# Antibody Fv variants against a bacterial carboxymuconolactone decarboxylase-like domain-containing protein

Target sequence: MSYESDEKKLKAGMEVVEKLKFLSHAGSAISDDFRQHTIETLFGGVWTRPGLEIEERSLITVASLISLNRENELRLHFRGARNLGFSKEKLEEIIFHLAHYAGWPNSVTASNVLDSVWKEMDEEESKT

Starting Fv, numbered sequentially along each chain: VH: EVQLVESGGGLVQPGGSLKLSCAASGFTFSDYFINWVRQAPGKGLEWVARINNEIFFYDTYYADSVKDRFTISRDDSKNTAYLQMNNLKTEDTAVYYCARMKSYSDASLDYWGQGTLVTVSS VL: QTVVTQEPSLTVSPGGTVTLTCGSSTGAVEDDDNPNWVQQKPGQAPRGLIGSTSKRLSGTPARFSGSLLGGKAALTLSGVQPEDEAEYYCLLLYVYNAVFGGGTKLTVL

The two are predicted to dock like this:
């Protein structure tokens, strides 16, 4: 039996996903139920709360992923941040700041991931 | 000009199969969800299936009446959606329309094709 | 199974005002049900008129308006024209599925 869904939260989560515009990647091992649960509870239940704006939530998420050295998830959230209106320059400033709190190796990795994501998205936009 | 053109309809015996196509032009096909809607002769509209775009994982959804018999798919490189219909029954006889839907935040069936007739008869 | 209910037929004089309604068997219709209105003239393909409760779609005349009224979705035509004679379908759109109503045949005479 599939995970029991809250339709309102699921729809709200889909709308957040639409703003972030994450692309699916072949080979993801997460189950359909886990993905649906994530969309419903995280994006529909947390990212929609009024205490922080969606851009602030994206920034906090990016900062956490840099600090934890989570490259795969960082790629998704750099894409999300750009789709929300963050400039590369602003994200570079965030990386610069975090070198002093999260460590230089994490920040160098984040710089490489940011450059890679920006090149991919620039190429995507030139084809559309 | 936004266009959706259905094709592949025809006469088929019960238990048979058909594959319908919905060819799109005049818009960025990969940004849209595609729905199939059917209308039996003299009857109202019935939603059949939807396929989402890549952002929404190409997820598919089906009406209970066609689940496990019909398969919706898309090829974004060809700007085309498909409806594979297997184990057809006489109650599947209808004109089949495709319609686009922008997103969950803009859940509107704004443009429709002209339809293709499927007749399931002995 | 959700059932969407519409008036089977309504009549209005040219220039008049009429309201078509759309009810759900599962409860009051809300914005989260994404009510849509679709027009179909005899011998023609359907055409989207209203989405997201009240959003006029491309080419929809200003005399058409959508709203929520008394727990139902509503399509109001103000200043009805003879060419508005058609069948009007309500559609509720959910994450997992969609459900059409039975349609309202609007006669203009």
């Amino acid at each position: 039996m599939s995970y029991e869904s809250d339709e309102k939260k699921l729809k709200a989560g889909m709308e957040v996903v639409e703003k972030l515009k994450f692309l699916s990647h072949a080979g993801s091992a997460i189950s359909d139920d886990f993905r649906q649960h994530t969309i419903e509870t995280l994006f529909g239940g947390v990212w929609t709360r009024p205490g922080l704006e969606i851009e602030e939530r994206s920034l906090i998420t990016v900062a956490s992923l840099i600090s934890l050295n989570r490259e795969n998830e960082l790629r998704l959230h750099f894409r999300g941040a750009r789709n929300l209106g963050f400039s590369k320059e602003k994200l570079e400033e965030i990386i610069f700041h975090l070198a002093h709190y999260a460590g230089w190796p994490n920040s160098v990795t984040a710089s490489n991931v940011l450059d890679s994501v920006w090149k991919e998205m620039d190429e995507e936009e030139s084809k559309t | 000009e936004v266009q959706l053109v259905e094709s592949g309809g025809g006469l088929v015996q019960p238990g048979g199969s058909l594959k319908l196509s919905c060819a799109a032009s005049g818009f960025t096909f990969s940004d849209y969800f595609i729905n199939w809607v059917r209308q039996a002769p003299g009857k109202g509209l019935e939603w059949v299936a939807r396929i989402n775009n890549e952002i929404f994982f190409y997820d598919t959804y089906y009406a209970d009446s066609v689940k496990d018999r019909f398969t919706i798919s898309r090829d974004d490189s060809k700007n085309t959606a498909y409806l594979q219909m297997n184990n057809l029954k006489t109650e599947d006889t209808a004109v089949y329309y495709c319609a686009r839907m922008k997103s969950y935040s803009d859940a509107s069936l704004d443009y429709w094709g002209q339809g293709t007739l499927v007749t399931v008869s002995s | 199974q959700t059932v969407v209910t519409q008036e089977p037929s309504l009549t209005v004089s040219p220039g008049g005002t009429v309201t078509l309604t759309c009810g759900s068997s599962t409860g009051a219709v809300e914005d989260d049900d994404n009510p849509n209105w679709v027009q179909q003239k005899p011998g023609q393909a359907p055409r989207g008129l209203i989405g997201s409760t009240s959003k006029r779609l491309s080419g929809t005349p200003a005399r058409f308006s959508g709203s929520l009224l008394g727990g139902k979705a509503a399509l109001t035509l103000s200043g009805v024209q003879p060419e508005d004679e058609a069948e009007y379908y309500c559609l509720l759109l959910y994450v997992y599925n969609a459900v059409f109503g039975g349609g309202t045949k609007l006669t203009v005479l």

Every structure and every effect on binding described here was predicted by computation, and none was measured.

## CDR-H3 and CDR-L3

The first candidate carried VH Y104R, replacing a tyrosine that lay against target M14. With this mutation, the Fv ended up binding far worse in the prediction than the starting design, which remained the reference (the best design so far). The arginine could not be placed reliably. A charged, flexible side chain was probably a poor substitute for a ring beside methionine.

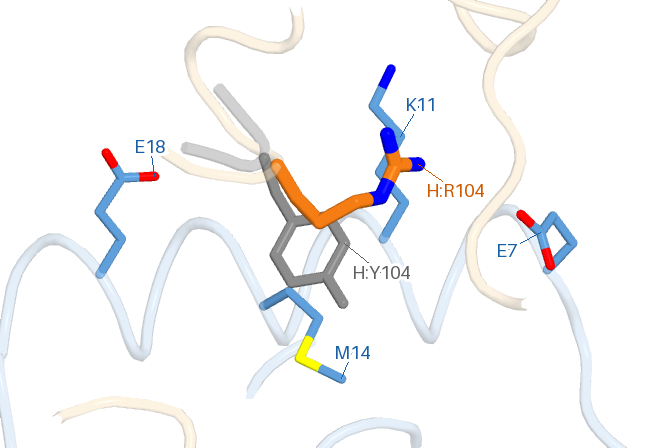
VH Y104R overlaid on the reference pose near target E7, K11, M14 and E18, with the old side chain gray, the new one orange and target residues blue. Dashes in these pictures mark polar contacts in a single prediction; the text counts only contacts that most of the models share.

The next candidate combined VH S105A and VL V95W. The serine had touched target E15 and hydrogen-bonded to E18, while the valine had rested against target E7, L10 and K11, with a backbone hydrogen bond to E7. The pair greatly reduced predicted affinity and left the binding geometry uncertain. Either the lost hydroxyl or the bulky indole could have been responsible.

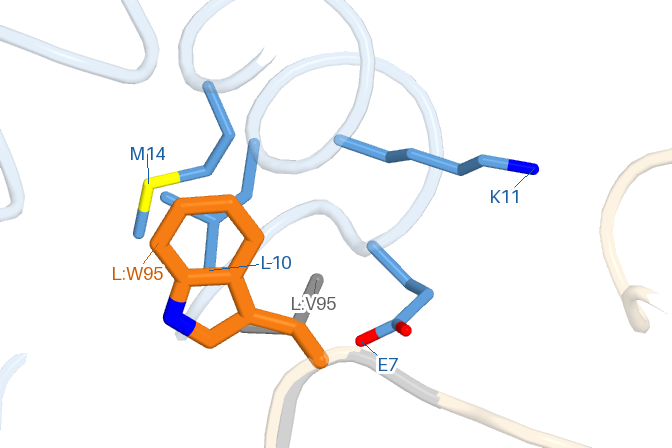
VL V95W overlaid on the reference pose, with target E7, L10, K11 and M14.

VH Y104S exchanged the ring on target M14 for a small polar group. The predicted outcome was a loss of affinity, with no dependable picture of the new contacts. Together with the arginine result, this suggested that the position needed the broad packing surface of tyrosine.

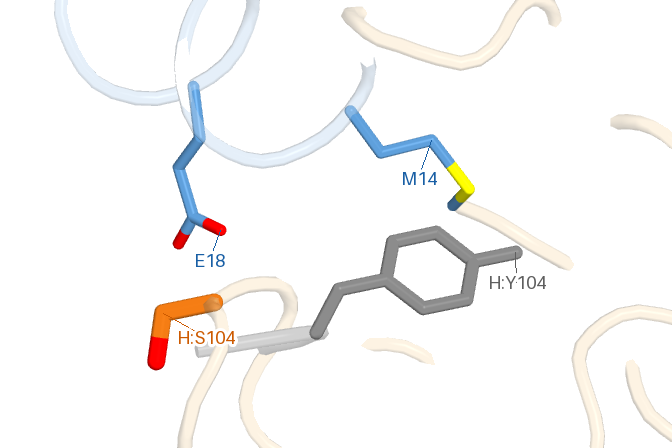
VH Y104S beside target M14 and E18.

## CDR-H2, CDR-L1 and CDR-H3

VH F57N came with VL D32N. The phenylalanine had leaned on target S24 and R35, and the aspartate on target K8. Introduced into the reference, the two produced a large loss in computed binding, and neither asparagine had a clear placement. The cost may have come from losing aromatic packing, a negative charge near lysine, or both.

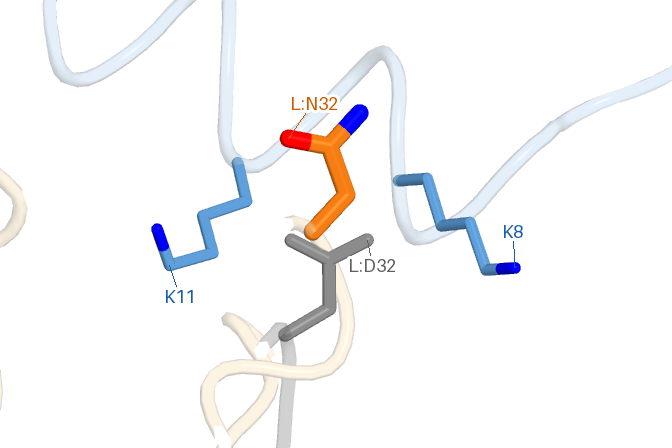
VL D32N beside target K8 and K11.

VH S105Y replaced the serine that touched target E15 and hydrogen-bonded to E18. The modelled Fv ended up binding far worse, without a well-defined pose. A tyrosine ring was probably too large to sit so close to the target helix and preserve those bonds.

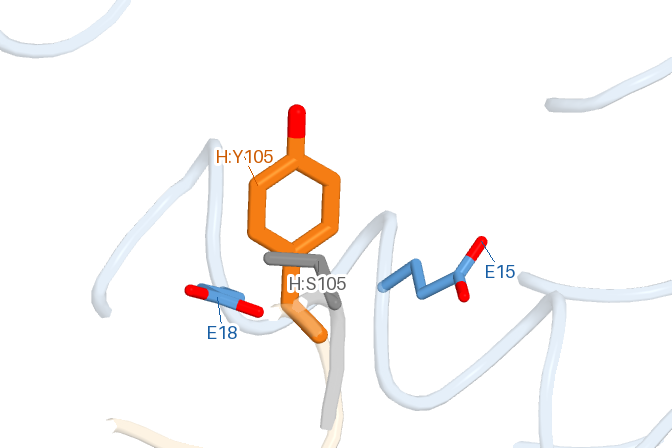
VH S105Y superimposed on the reference pose, with target E15 and E18.

VH D59E lengthened the acid that formed a salt bridge with target R35. The substitution reduced predicted affinity, and the glutamate's contacts were uncertain. Since the charge was unchanged, the salt bridge may have depended on the shorter reach of aspartate.

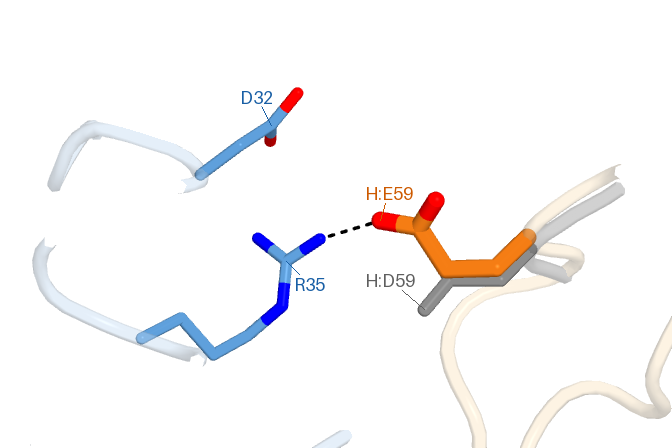
VH D59E with the target's D32 and R35.

## The nonpolar contacts of CDR-H2 and CDR-L3

VH F56W enlarged the ring that sat against target M14, V17 and E18. The prediction was a large loss of affinity. No trustworthy pose emerged, but the indole may have needed more room than this helix surface offered.

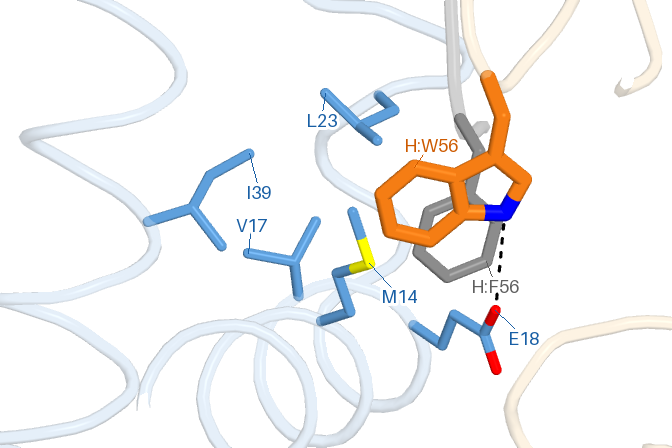
VH F56W among target M14, V17, E18, L23 and I39.

VH F56K put a positive charge in place of the same ring on target M14, V17 and E18. In the reference, it produced a steep drop in computed binding, and the lysine's position was unresolved. Any attraction to E18 was presumably outweighed by the cost of bringing a charge against methionine and valine.

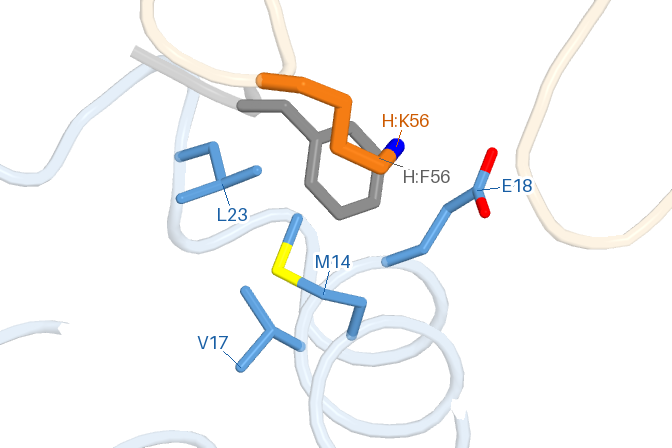
VH F56K among target M14, V17, E18 and L23.

VH F56Y added only a hydroxyl to the phenylalanine on that patch. This candidate was predicted to bind far worse, and its contacts could not be assigned. The hydroxyl added both length and polarity, either of which could have been costly in a snug, largely nonpolar site.

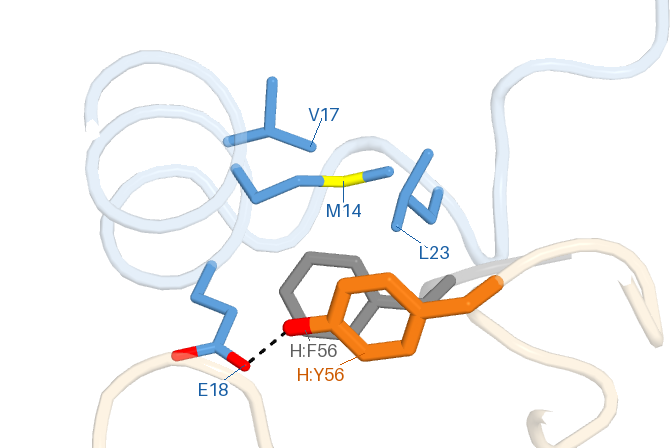
VH F56Y with target M14, V17, E18 and L23.

VL V95E placed an acid where valine met target E7, L10 and K11. The substitution sharply reduced expected affinity and gave no reliable pose. Although target K11 offered an opposite charge, glutamate may have been repelled by E7 and been a poor partner for L10.

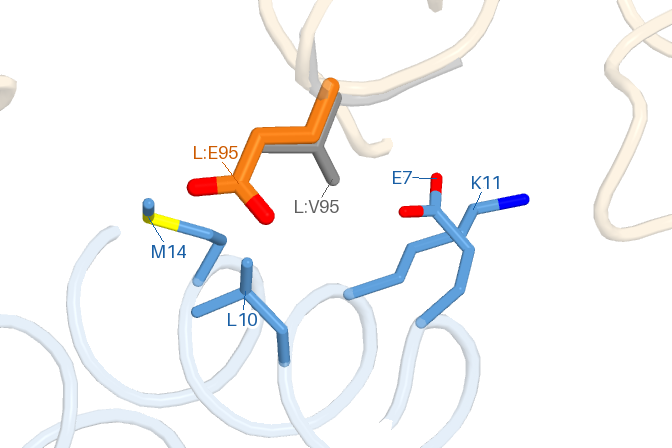
VL V95E overlaid on the reference pose, with target E7, L10, K11 and M14.

VH F56L swapped the ring on target M14, V17 and E18 for a smaller aliphatic side chain. The predicted outcome was a gain of affinity, and this candidate became the reference. Leucine kept the same partners. Nearby, VH Y104 gained packing and a backbone hydrogen bond with target E18, while VH S103 lost its hydrogen bond to that residue. Set beside tryptophan, lysine and tyrosine, the result suggested that a compact hydrophobic group fitted best, perhaps letting CDR-H3 settle differently on the helix.

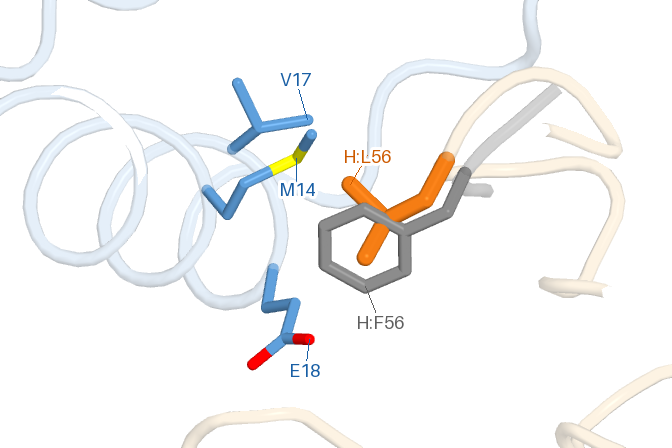
VH F56L against target M14, V17 and E18.

## Around target R35, E18 and E7

VH D59E was then paired with VH S103V. The aspartate had formed the salt bridge with target R35, and the serine only grazed target E18. Added to the new reference, the pair produced a large loss in predicted binding, with neither side chain placed reliably. VH D59E had been unfavorable alone and probably contributed, but the share of VH S103V could not be separated.

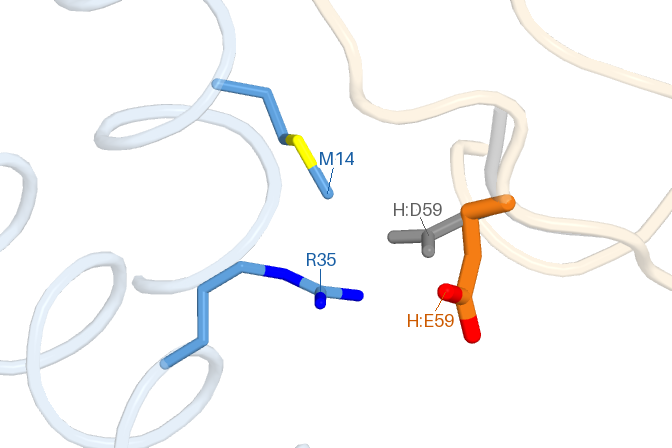
VH D59E superimposed on the reference pose, with target M14 and R35.

VH S105N changed a serine whose contacts in this reference were backbone and side-chain hydrogen bonds to target E18. The Fv ended up binding better in the prediction, and the mutation was carried forward with VH F56L. Asparagine kept those bonds, lay against target E15 and hydrogen-bonded to its backbone. Elsewhere, VH F57 picked up target L23, and VL Y96 picked up target E7. The amide apparently reached farther than serine without the bulk of tyrosine.

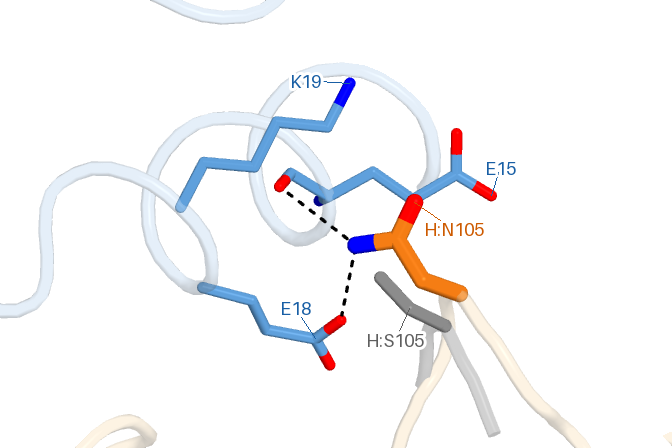
VH S105N beside target E15, E18 and K19.

VH S103G and VL Y94R altered two marginal contacts, the serine with target E18 and the tyrosine with target E7. Together they enhanced predicted affinity, and both joined the reference. Glycine and arginine still only brushed the same partners, so their own contacts did not explain the gain. VH F57 now reached target V17 and VH N105 reached target K19, while VH Y104 lost its packing on target E18. A more flexible CDR-H3 or a positive charge near target E7 might have helped, but neither mutation was tested alone.

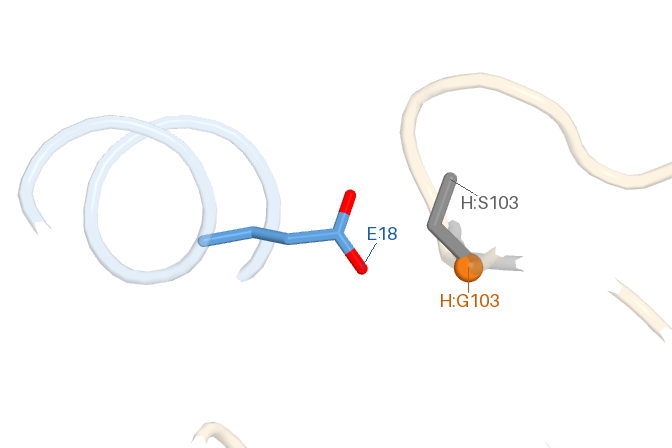
VH S103G beside target E18.

## CDR-L3 and CDR-H3 along the target's N-terminal segment

VL V95Q put a neutral amide in place of the valine on target E7, L10 and K11. The computed outcome was a large loss of affinity, and the pose was uncertain. Because glutamine fared poorly just as glutamate had, charge alone was an unlikely explanation. The site seemed to prefer a short, nonpolar side chain.

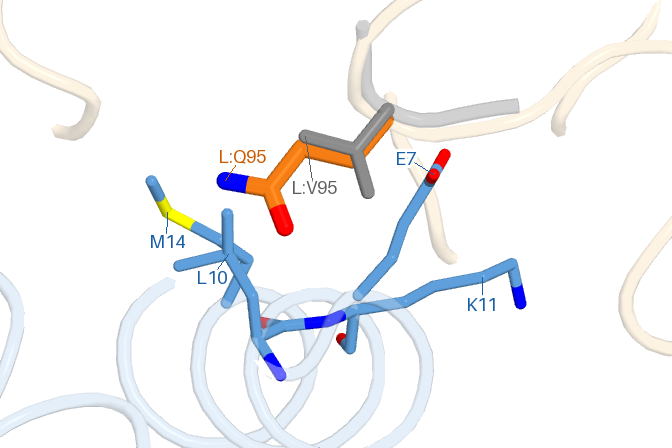
VL V95Q overlaid on the reference pose, with target E7, L10, K11 and M14.

Another candidate combined the reversion VH N105S with VL Y96R. The asparagine had engaged target E15, E18 and K19. The tyrosine had hydrogen-bonded to target S5 and Q36, rested on S5, E7 and L10, and made a backbone hydrogen bond to E7. Introduced into the reference, the pair produced a loss in predicted binding and was not kept. Serine held only the bonds to target E18, and arginine only a hydrogen bond to target S5. Both sites shed contacts, so both plausibly contributed.

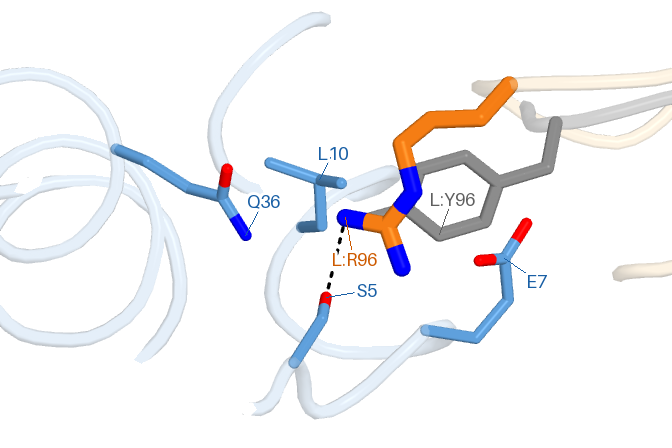
VL Y96R with target S5, E7, L10 and Q36.

## The whole interface

The best design carried VH F56L, VH S103G, VH S105N and VL Y94R, and was predicted to bind far better than the starting Fv.

Final sequence: VH: EVQLVESGGGLVQPGGSLKLSCAASGFTFSDYFINWVRQAPGKGLEWVARINNEILFYDTYYADSVKDRFTISRDDSKNTAYLQMNNLKTEDTAVYYCARMKGYNDASLDYWGQGTLVTVSS VL: QTVVTQEPSLTVSPGGTVTLTCGSSTGAVEDDDNPNWVQQKPGQAPRGLIGSTSKRLSGTPARFSGSLLGGKAALTLSGVQPEDEAEYYCLLLRVYNAVFGGGTKLTVL

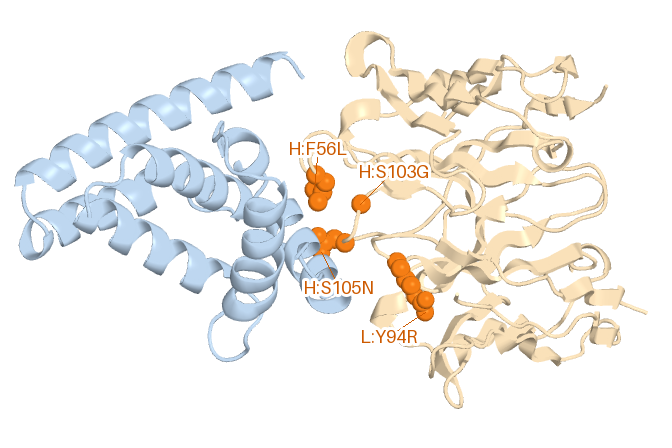
The final complex, with the target pale blue, the Fv pale orange and the side chains that differ from the start shown as orange spheres.

The predictions favored close-fitting nonpolar contacts along the target's N-terminal helix: leucine at VH 56 and tyrosine at VH 104 on target M14, and valine at VL 95 against target E7, L10 and K11. In the final model, VH F57 extended this packing across target V17, L23, S24, R35 and I39, and VH I55 touched target K21.

Among the polar contacts, they favored a small amide at VH 105 for target E15 and E18, the shorter acid at VH 59 for target R35, and tyrosine at VL 96 spanning target S5 and Q36. VL E30 retained its salt bridge with target K8 but was never varied. Glycine at VH 103 and arginine at VL 94 were supported only as a pair.

The predictions argued against larger or more polar groups at VH 56, long polar side chains at VL 95, a bulky ring at VH 105 and removal of the ring at VH 104. Even VH F56Y and VH D59E lowered computed binding, so this target appeared to need side chains of matching size as well as matching chemistry.